The target is an HPt domain-containing protein from Flavobacterium, possibly a single domain of it.

Target sequence: MEKPNIEYINKLSRNEEVIKQKFIAVLKFELPIEVDAYYVSLHLKKWPQTMECIHKLKHKIAILGLENSYHLADEYEKSDPGSRKDLQLAFEKTLTLMLHFVNGI

Starting nanobody (VHH), numbered sequentially along the chain rather than by an antibody scheme: QVQLVESGGGLVQAGGSLRLSCAASGIIFSFTHMAWYRQDPGKQRALVARIYIGGTTIYDDSVKGRFTISRDNAKNTVHLQMNSLKPEDTAVYYCNARDGLRNRDYWGQGTQVTVSS

Here is the predicted structure of the unmutated complex.
């Protein structure tokens, strides 16, 4: 089972603690904001704006090493309106998982 | 088990204020979207205000500028400050929690707000 992790952040920071903490601080600040923007745009039924939010969140999914979730998010971003529901539910579970993980590091 | 307990309703004259509170237990509050809904007799519940996980708020147009939703994650509470109340604000108000982990909505039992002219 795929789990979020900071292995990519460790690699990018070359395990330098100051740089690592800067990446983590940015994640802690940005992720809740980007998640809120997604839900607001979705509830307002503004799909182009929702697509932009999904695209931004894919970057954070990748940073947290969630490779399978990244591909699912890409499929969701490109989805047809009539078949979007299961992708949406899976994507939103990923967001909750990411929020939980980022809060605990 | 999840519990949402509303308080702060009552009778108030037009132009007055009330502060509704909702205490939540049995959920991970900081990962839950919270909202206040209202229900008029014979109608479906309608959204009044919502506050998202990250603190973003949205309001029904009829209450913008008069009502303020806020949350306190340390105390697991959500509040609705209701100012400049009008007789048409009279309704039963319900606390709602949307749990992203379980994809489920939870509801309180409701609190009556009555605004007299």
């Amino acid at each position: 089972m795929e789990k979020p992790n900071i292995e990519y952040i460790n690699k990018l920071s070359r395990n330098e603690e100051v740089i690592k903490q800067k990446f983590i601080a940015v994640l802690k600040f940005e992720l809740p904001i980007e998640v809120d923007a997604y839900y607001v745009s979705l509830h307002l039924k503004k799909w182009p704006q929702t697509m932009e939010c999904i695209h931004k969140l894919k970057h954070k999914i990748a940073i947290l090493g969630l490779e399978n979730s990244y591909h699912l998010a890409d499929e969701y971003e490109k989805s047809d309106p009539g078949s979007r529901k299961d992708l949406q539910l899976a994507f939103e579970k990923t967001l909750t998982l990411m929020l939980h993980f980022v809060n605990g590091i | 088990q999840v519990q949402l307990v509303e308080s702060g309703g009552g009778l108030v004259q037009a132009g007055g204020s009330l502060r509704l509170s909702c205490a939540a237990s049995g959920i991970i509050f900081s990962f839950t979207h919270m909202a206040w809904y209202r229900q008029d007799p014979g109608k479906q519940r309608a959204l009044v205000a919502r506050i998202y996980i990250g603190g973003t708020t949205i309001y029904d147009d009829s209450v913008k500028g008069r009502f303020t939703i806020s949350r306190d994650n340390a105390k697991n509470t959500v509040h609705l400050q209701m100012n400049s109340l009008k007789p048409e604000d009279t309704a039963v108000y319900y606390c709602n929690a949307r749990d992203g982990l379980r994809n489920r909505d939870y509801w309180g039992q409701g609190t009556q707000v009555t605004v007299s002219s």

All structures and binding outcomes described here were predicted by computation, and none came from an experiment.

The first candidate made two replacements in the binder's CDR2, R50->L and G54->L, and was predicted to destabilize the complex severely. In the starting design, R50 only grazed target H43, while the backbone of G54 hydrogen-bonded to target D36. The candidate could not be placed on the target with confidence, so there were no new contacts to compare, and neither replacement could be singled out. The starting design remained the reference, meaning the best design so far.

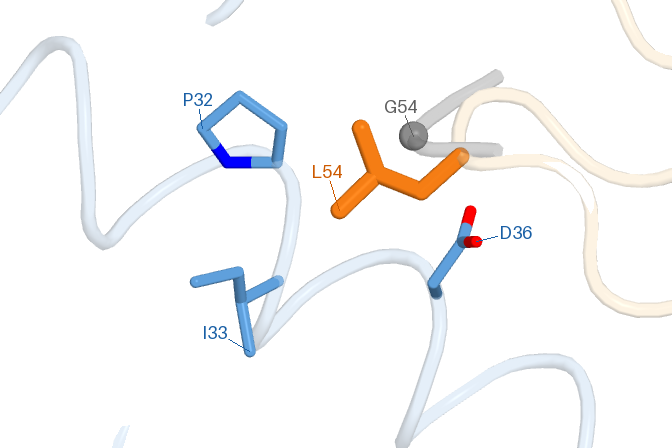
G54->L beside target P32, I33 and D36, with the old side chain in gray, the new one in orange and target residues in blue. These views use one predicted model apiece and draw its polar contacts as dashes; only those that persist from model to model count as bonds in the text.

F31->L, in CDR1, was predicted to stabilize the complex greatly. The phenylalanine had rested on target L99, H100 and N103. Leucine kept L99 and H100 but exchanged N103 for T96, which lies about a helical turn from L99 and H100. A smaller, more flexible hydrophobic side chain probably settled against this stretch of helix better than a flat ring did. This candidate became the reference.

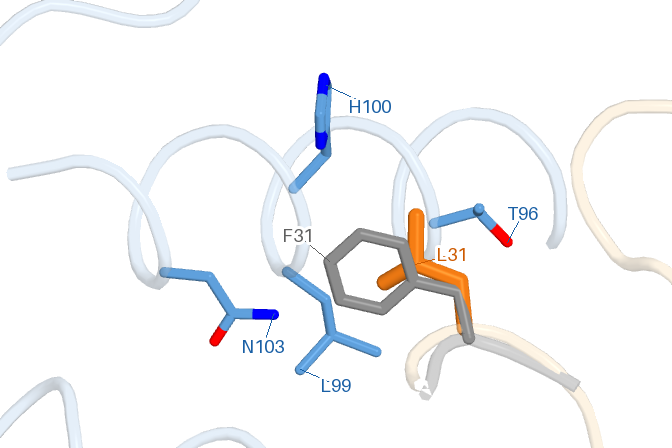
F31->L with target T96, L99, H100 and N103.

With G54->Y in CDR2, the prediction was a much less stable complex. The backbone hydrogen bond to target D36 survived, the new ring lay against target P32, I33 and D36, and binder T56 gained contact with target V40. These contacts did not explain the loss. One possibility is that the loop needs a backbone conformation that glycine adopts easily and larger residues do not. The reference kept its glycine.

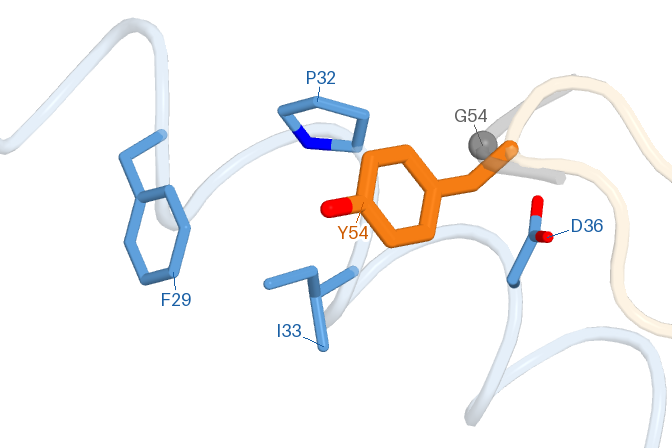
G54->Y with target F29, P32, I33 and D36.

Pairing Y52->F with G54->Q, both in CDR2, was also predicted to be strongly destabilizing. Phenylalanine still lay against target D36, Y39 and V40, but lacking the hydroxyl, it lost both the hydrogen bond and the packing with target H43. Glutamine reached target P32, I33 and D36 and kept the backbone bond, much as tyrosine had. Binder I53, T56 and I58 picked up contacts with target P32, V40 and H43, respectively. Either replacement could have been costly, though the result fitted a need for glycine at 54. Neither was kept.

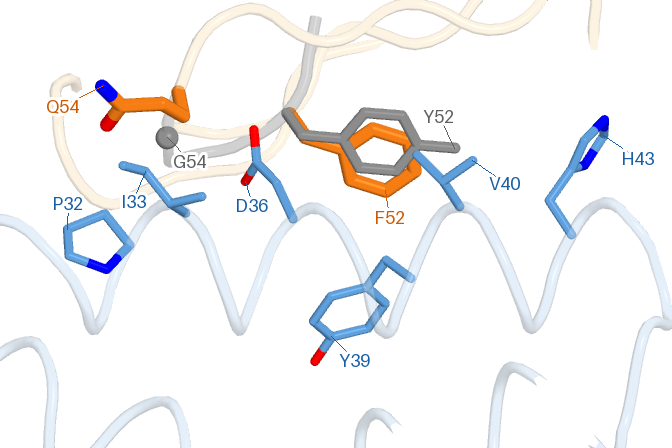
Y52->F and G54->Q with target P32, I33, D36, Y39, V40 and H43.

The next candidate combined L31->I in CDR1 with G55->D in CDR2, and the modelled complex was heavily destabilized. Isoleucine, which branches closer to the backbone than leucine, held target L99 and H100 but no longer reached T96. Aspartate preserved the backbone hydrogen bond from position 55 to target D36, while putting a negative charge near that acidic residue. Binder Y52 also lost its hold on target H43. Poorer packing and charge repulsion were both plausible causes, and the reference stood.

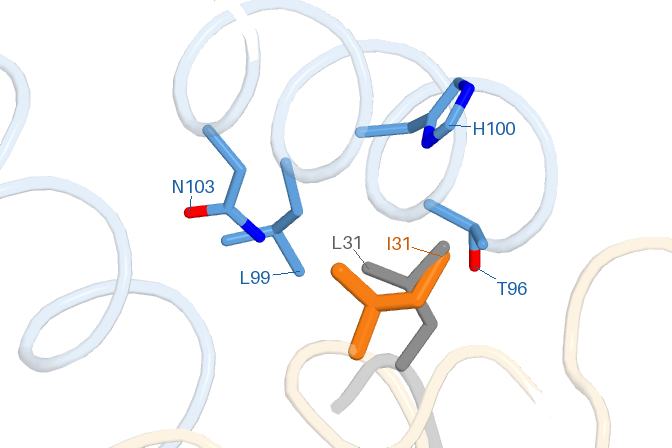
L31->I with target T96, L99, H100 and N103.

L31->F together with Y52->F was predicted to destabilize the complex by a wide margin. In CDR1, the restored phenylalanine again touched target N103 at the expense of T96. In CDR2, F52 lost target H43, which binder I58 now contacted, and binder I53 lost its backbone bond to target D36. Since this candidate undid the earlier large gain at 31, it said little about the value of the hydroxyl at 52. It was set aside.

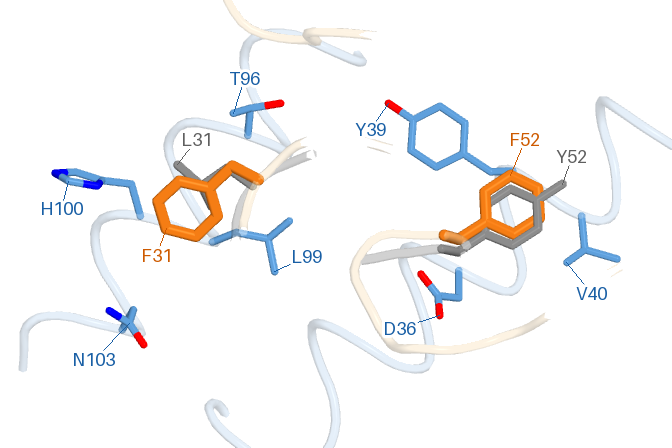
Y52->F and L31->F with target D36, Y39, V40, T96, L99, H100 and N103.

A large predicted destabilization followed from L31->K alone. Leucine had been nestled against target T96, L99 and H100, whereas the lysine variant had no reliable binding pose. Covering a charged amine with a partly hydrophobic surface costs hydration, which may be why the site did not accept it. Leucine stayed.

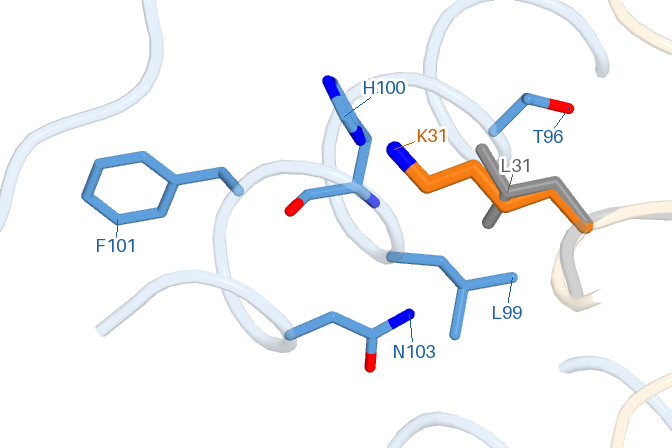
L31->K, overlaid on the earlier design's pose, with target T96, L99, H100, F101 and N103.

H33->N in CDR1 and I53->L in CDR2 together were predicted to leave the complex far less stable. In the reference, the ring of binder H33 lay against target Y39, and I53 touched target L99 while its backbone bonded to target D36. Asparagine offers no ring and leucine branches differently, but the candidate's placement was too uncertain to show which change mattered. Both were discarded.

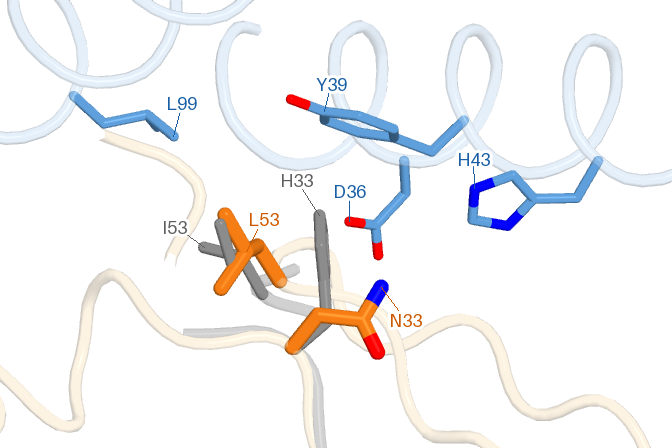
I53->L and H33->N, overlaid on the earlier design's pose, with target D36, Y39, H43 and L99.

For L31->T in CDR1 with Y52->I in CDR2, the computed outcome was again a major destabilization. The short threonine touched only target T96, giving up L99 and H100. Isoleucine kept target D36 and Y39 but fell short of V40 and H43. Binder I58 made contact with target H43, and binder I53 lost its backbone bond to target D36. Both smaller side chains covered less of the target, a likely reason for the result, and the reference was unchanged.

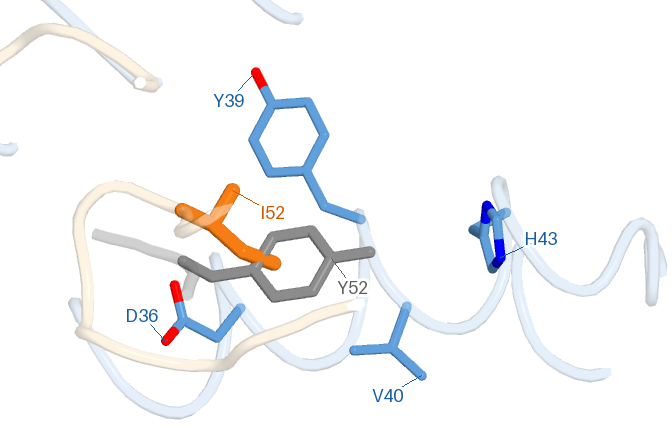
Y52->I with target D36, Y39, V40 and H43.

I53->P in CDR2, made with G100->L in CDR3, was predicted to destabilize the complex markedly. Proline has no backbone NH to donate, and position 53 lost both its hydrogen bond to target D36 and its contact with target L99. The glycine at 100 had only brushed target K93 and T96, and leucine merely brushed Y39 and T96, so the added bulk found little to pack against. Binder Y52 lost target H43, binder I58 gained it, and binder L101 came away from target T96. With both loops disturbed, the cause could not be assigned, and neither replacement went forward.

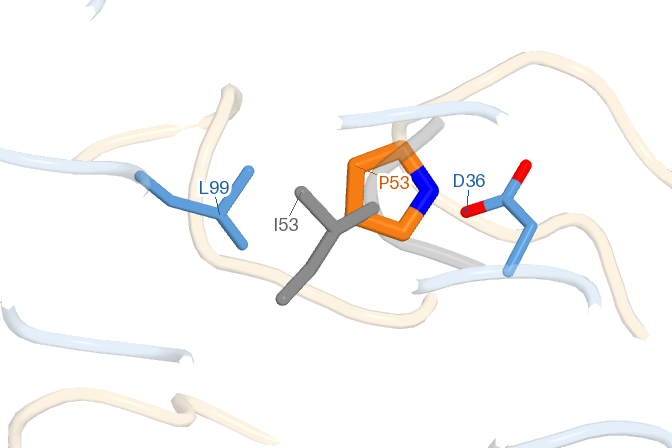
I53->P with target D36 and L99.

Introducing two tyrosines, S30->Y in CDR1 and L101->Y in CDR3, was predicted to stabilize the complex. Serine had scarcely reached target N103, but Y30 lay against it and hydrogen-bonded to both it and target H100. Y101 kept the leucine's contacts with target T96 and L97 and added K93, whose long aliphatic stem can support a ring. Both tyrosines extended the binder's coverage of the same helix, although their separate contributions were unknown. The pair was carried into the new reference.

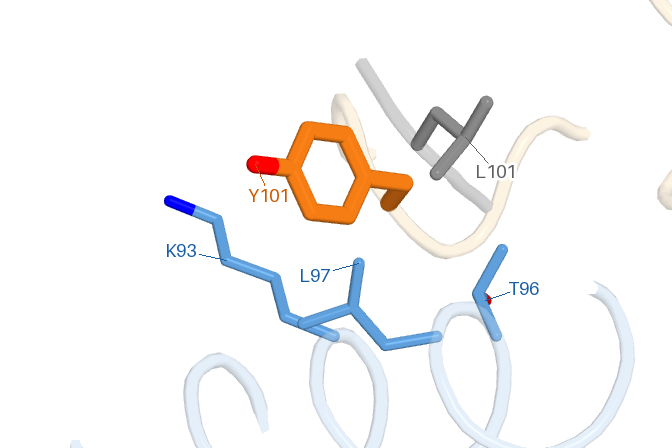
L101->Y with target K93, T96 and L97.

Replacing the binder's own N103 in CDR3, N103->K, destabilized the predicted complex. The asparagine had packed against target L89, and lysine traded that for a salt bridge with target E92. Binder R50 also lost its packing with target H43, and binder Y101 with target L97. An exposed salt bridge competes with water and may have been worth less than the packing given up. Asparagine was retained.

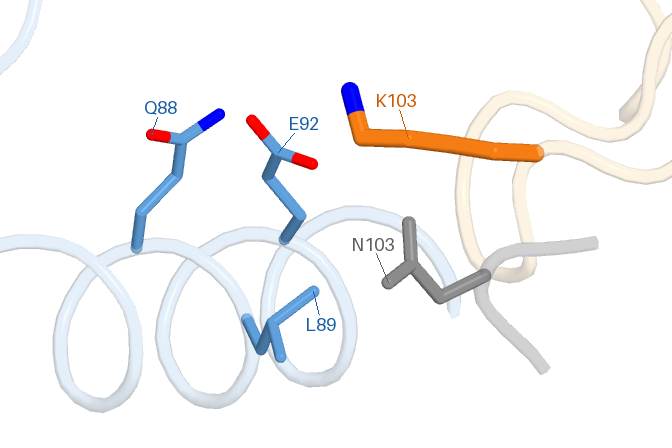
Binder N103->K with target Q88, L89 and E92.

I58->V in CDR2 left the predicted stability of the complex about the same. Neither side chain made a lasting contact with the target in this comparison, so removing a methyl group apparently mattered little. The reference kept isoleucine.

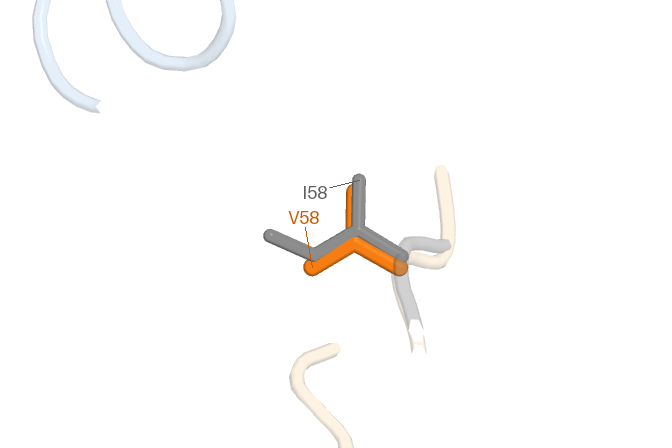
I58->V, with no target residue near enough to be drawn.

Made alone on this reference, L31->F was predicted to be sharply destabilizing. The CDR1 ring once more exchanged target T96 for N103 while keeping L99 and H100. Its neighbour, binder Y30, also lost its hydrogen bonds to target H100 and N103, suggesting that the two rings competed for the same part of the helix. Leucine, now favored over phenylalanine in two backgrounds, remained in place.

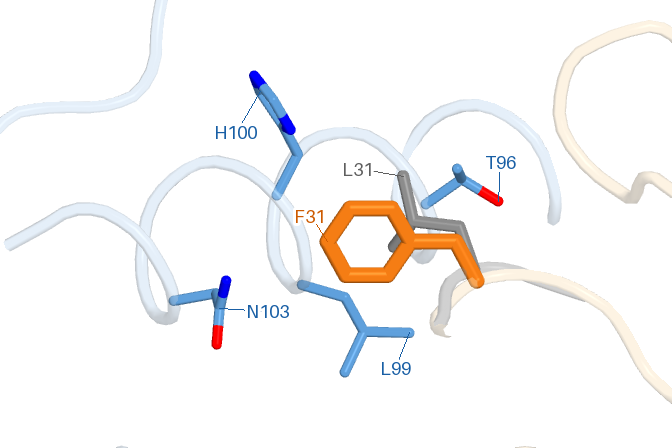
L31->F with target T96, L99, H100 and N103.

G55->K in CDR2 was predicted neither to stabilize nor to destabilize the complex appreciably. The backbone bond to target D36 persisted, and the lysine formed no salt bridge. Position 55 could therefore carry a long side chain, which suggested that the earlier aspartate candidate had suffered from something other than the loss of glycine. The replacement was not adopted.

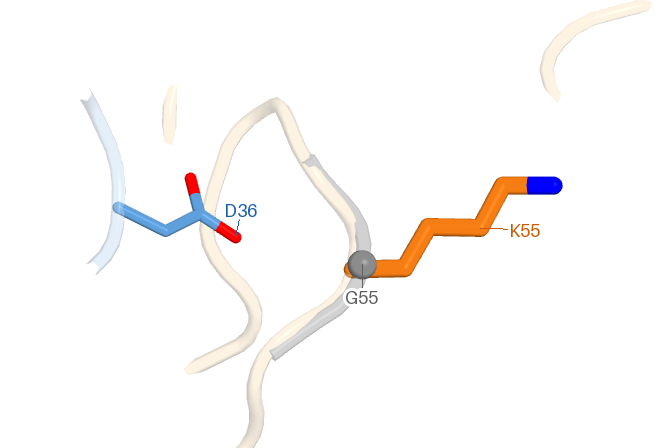
G55->K with target D36.

The combination of I53->S in CDR2 and G100->A in CDR3 gave a predicted stabilization. Serine gave up the backbone bond to target D36 and the packing with target L99, remaining only in faint contact with them. Alanine packed against target E92, where glycine had just skimmed Y39, E92, K93 and T96. At target H43, binder I58 took over from R50 and Y52, and the Y52 hydrogen bond disappeared. The contacts alone did not clearly account for the gain. A methyl group may have filled a small gap or steadied CDR3, but neither replacement was tested alone. This candidate became the reference.

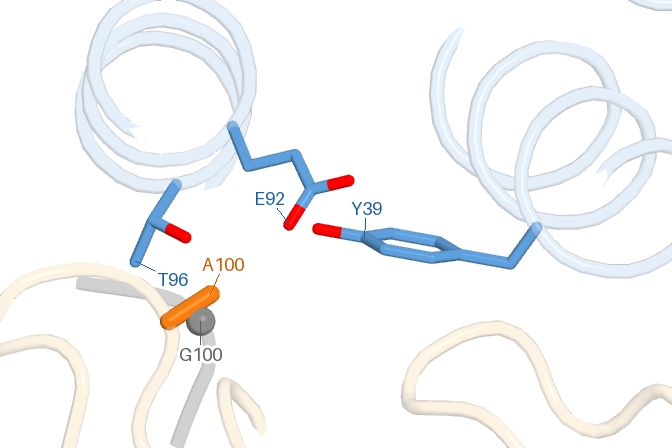
G100->A with target Y39, E92 and T96.

I58->D in CDR2 with Y101->N in CDR3 was predicted to destabilize the complex. Aspartate lost the isoleucine's packing with target H43 and only grazed V40, while asparagine kept target T96 but lost K93. Binder R50 and Y52 formed hydrogen bonds to target H43, and R50 packed against it again. These gains apparently did not make up for swapping two larger side chains for small polar ones, and the reference was kept.

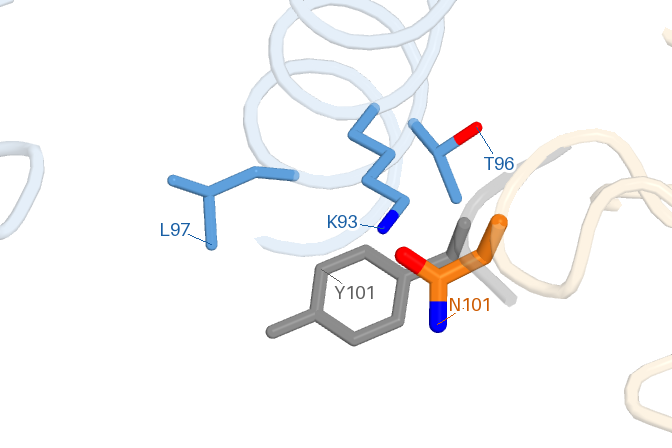
Y101->N with target K93, T96 and L97.

A much less stable complex was predicted for L31->R in CDR1 with S53->V in CDR2. Arginine touched target T96 but lost L99 and H100. Valine restored the backbone bond to target D36 and the packing with target L99 that isoleucine had once provided. Given the earlier lysine result, the charge at 31 was the likelier cause, though the pairing left that unproven. Neither replacement was kept.

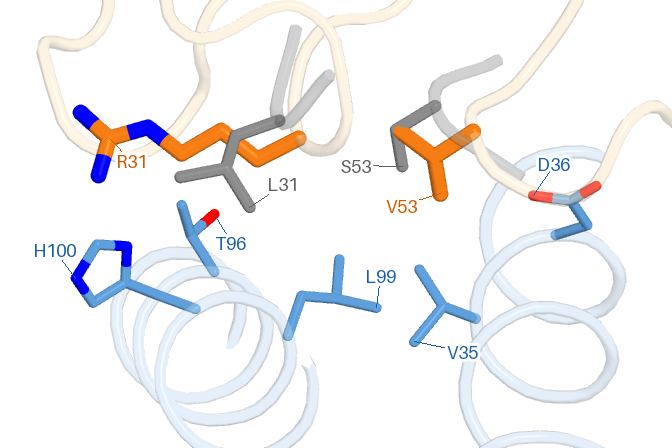
L31->R and S53->V with target V35, D36, T96, L99 and H100.

The best design overall carried S30->Y, F31->L, I53->S, G100->A and L101->Y. Its modelled interface was confident, and its complex was predicted to be far more stable than that of the starting design.

Final sequence: QVQLVESGGGLVQAGGSLRLSCAASGIIFYLTHMAWYRQDPGKQRALVARIYSGGTTIYDDSVKGRFTISRDNAKNTVHLQMNSLKPEDTAVYYCNARDAYRNRDYWGQGTQVTVSS

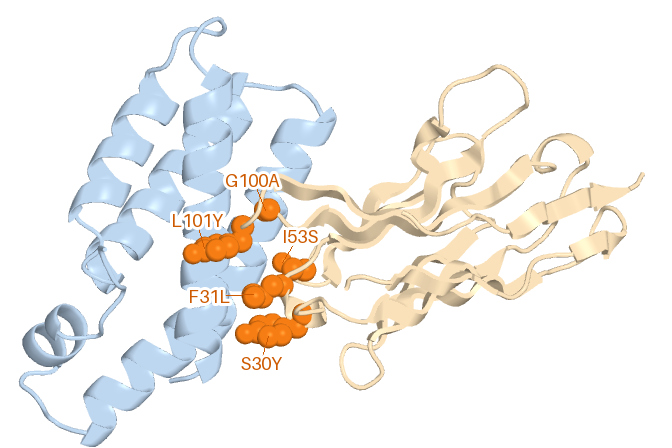
The whole final complex, with the target in pale blue, the binder in pale orange and the side chains that differ from the start as orange spheres.

The predictions favored a binder that engages two helical stretches of this target, D36 to H43 and L89 to N103. On the second stretch, the clearest preference was for leucine at binder position 31, against target T96, L99 and H100. Phenylalanine and lysine were each much worse there, and isoleucine, threonine and arginine appeared only in poorly faring pairs. Tyrosines at binder 30 and 101 were favored together, one hydrogen-bonding to target H100 and N103 and the other packing against target K93 and T96. Binder N103 on target L89 was preferred to a lysine paired with target E92. Small residues at binder 53 and 100, serine and alanine, were also favored as a pair.

On the first stretch, the favored design surrounded target D36 with hydrogen bonds from the backbone of binder G54, G55 and T56 and from the T56 side chain. It placed the rings of binder H33 and Y52 against target Y39, with Y52 also covering D36 and V40, and set binder I58 against target H43. Hydrogen bonds to H43 appeared dispensable, and binder 55 and 58 tolerated lysine and valine, respectively, in the background tested. The predictions argued most strongly against a bulky side chain in place of binder G54, an aromatic or positively charged residue at binder 31, and treating an extra contact or salt bridge as an improvement in itself.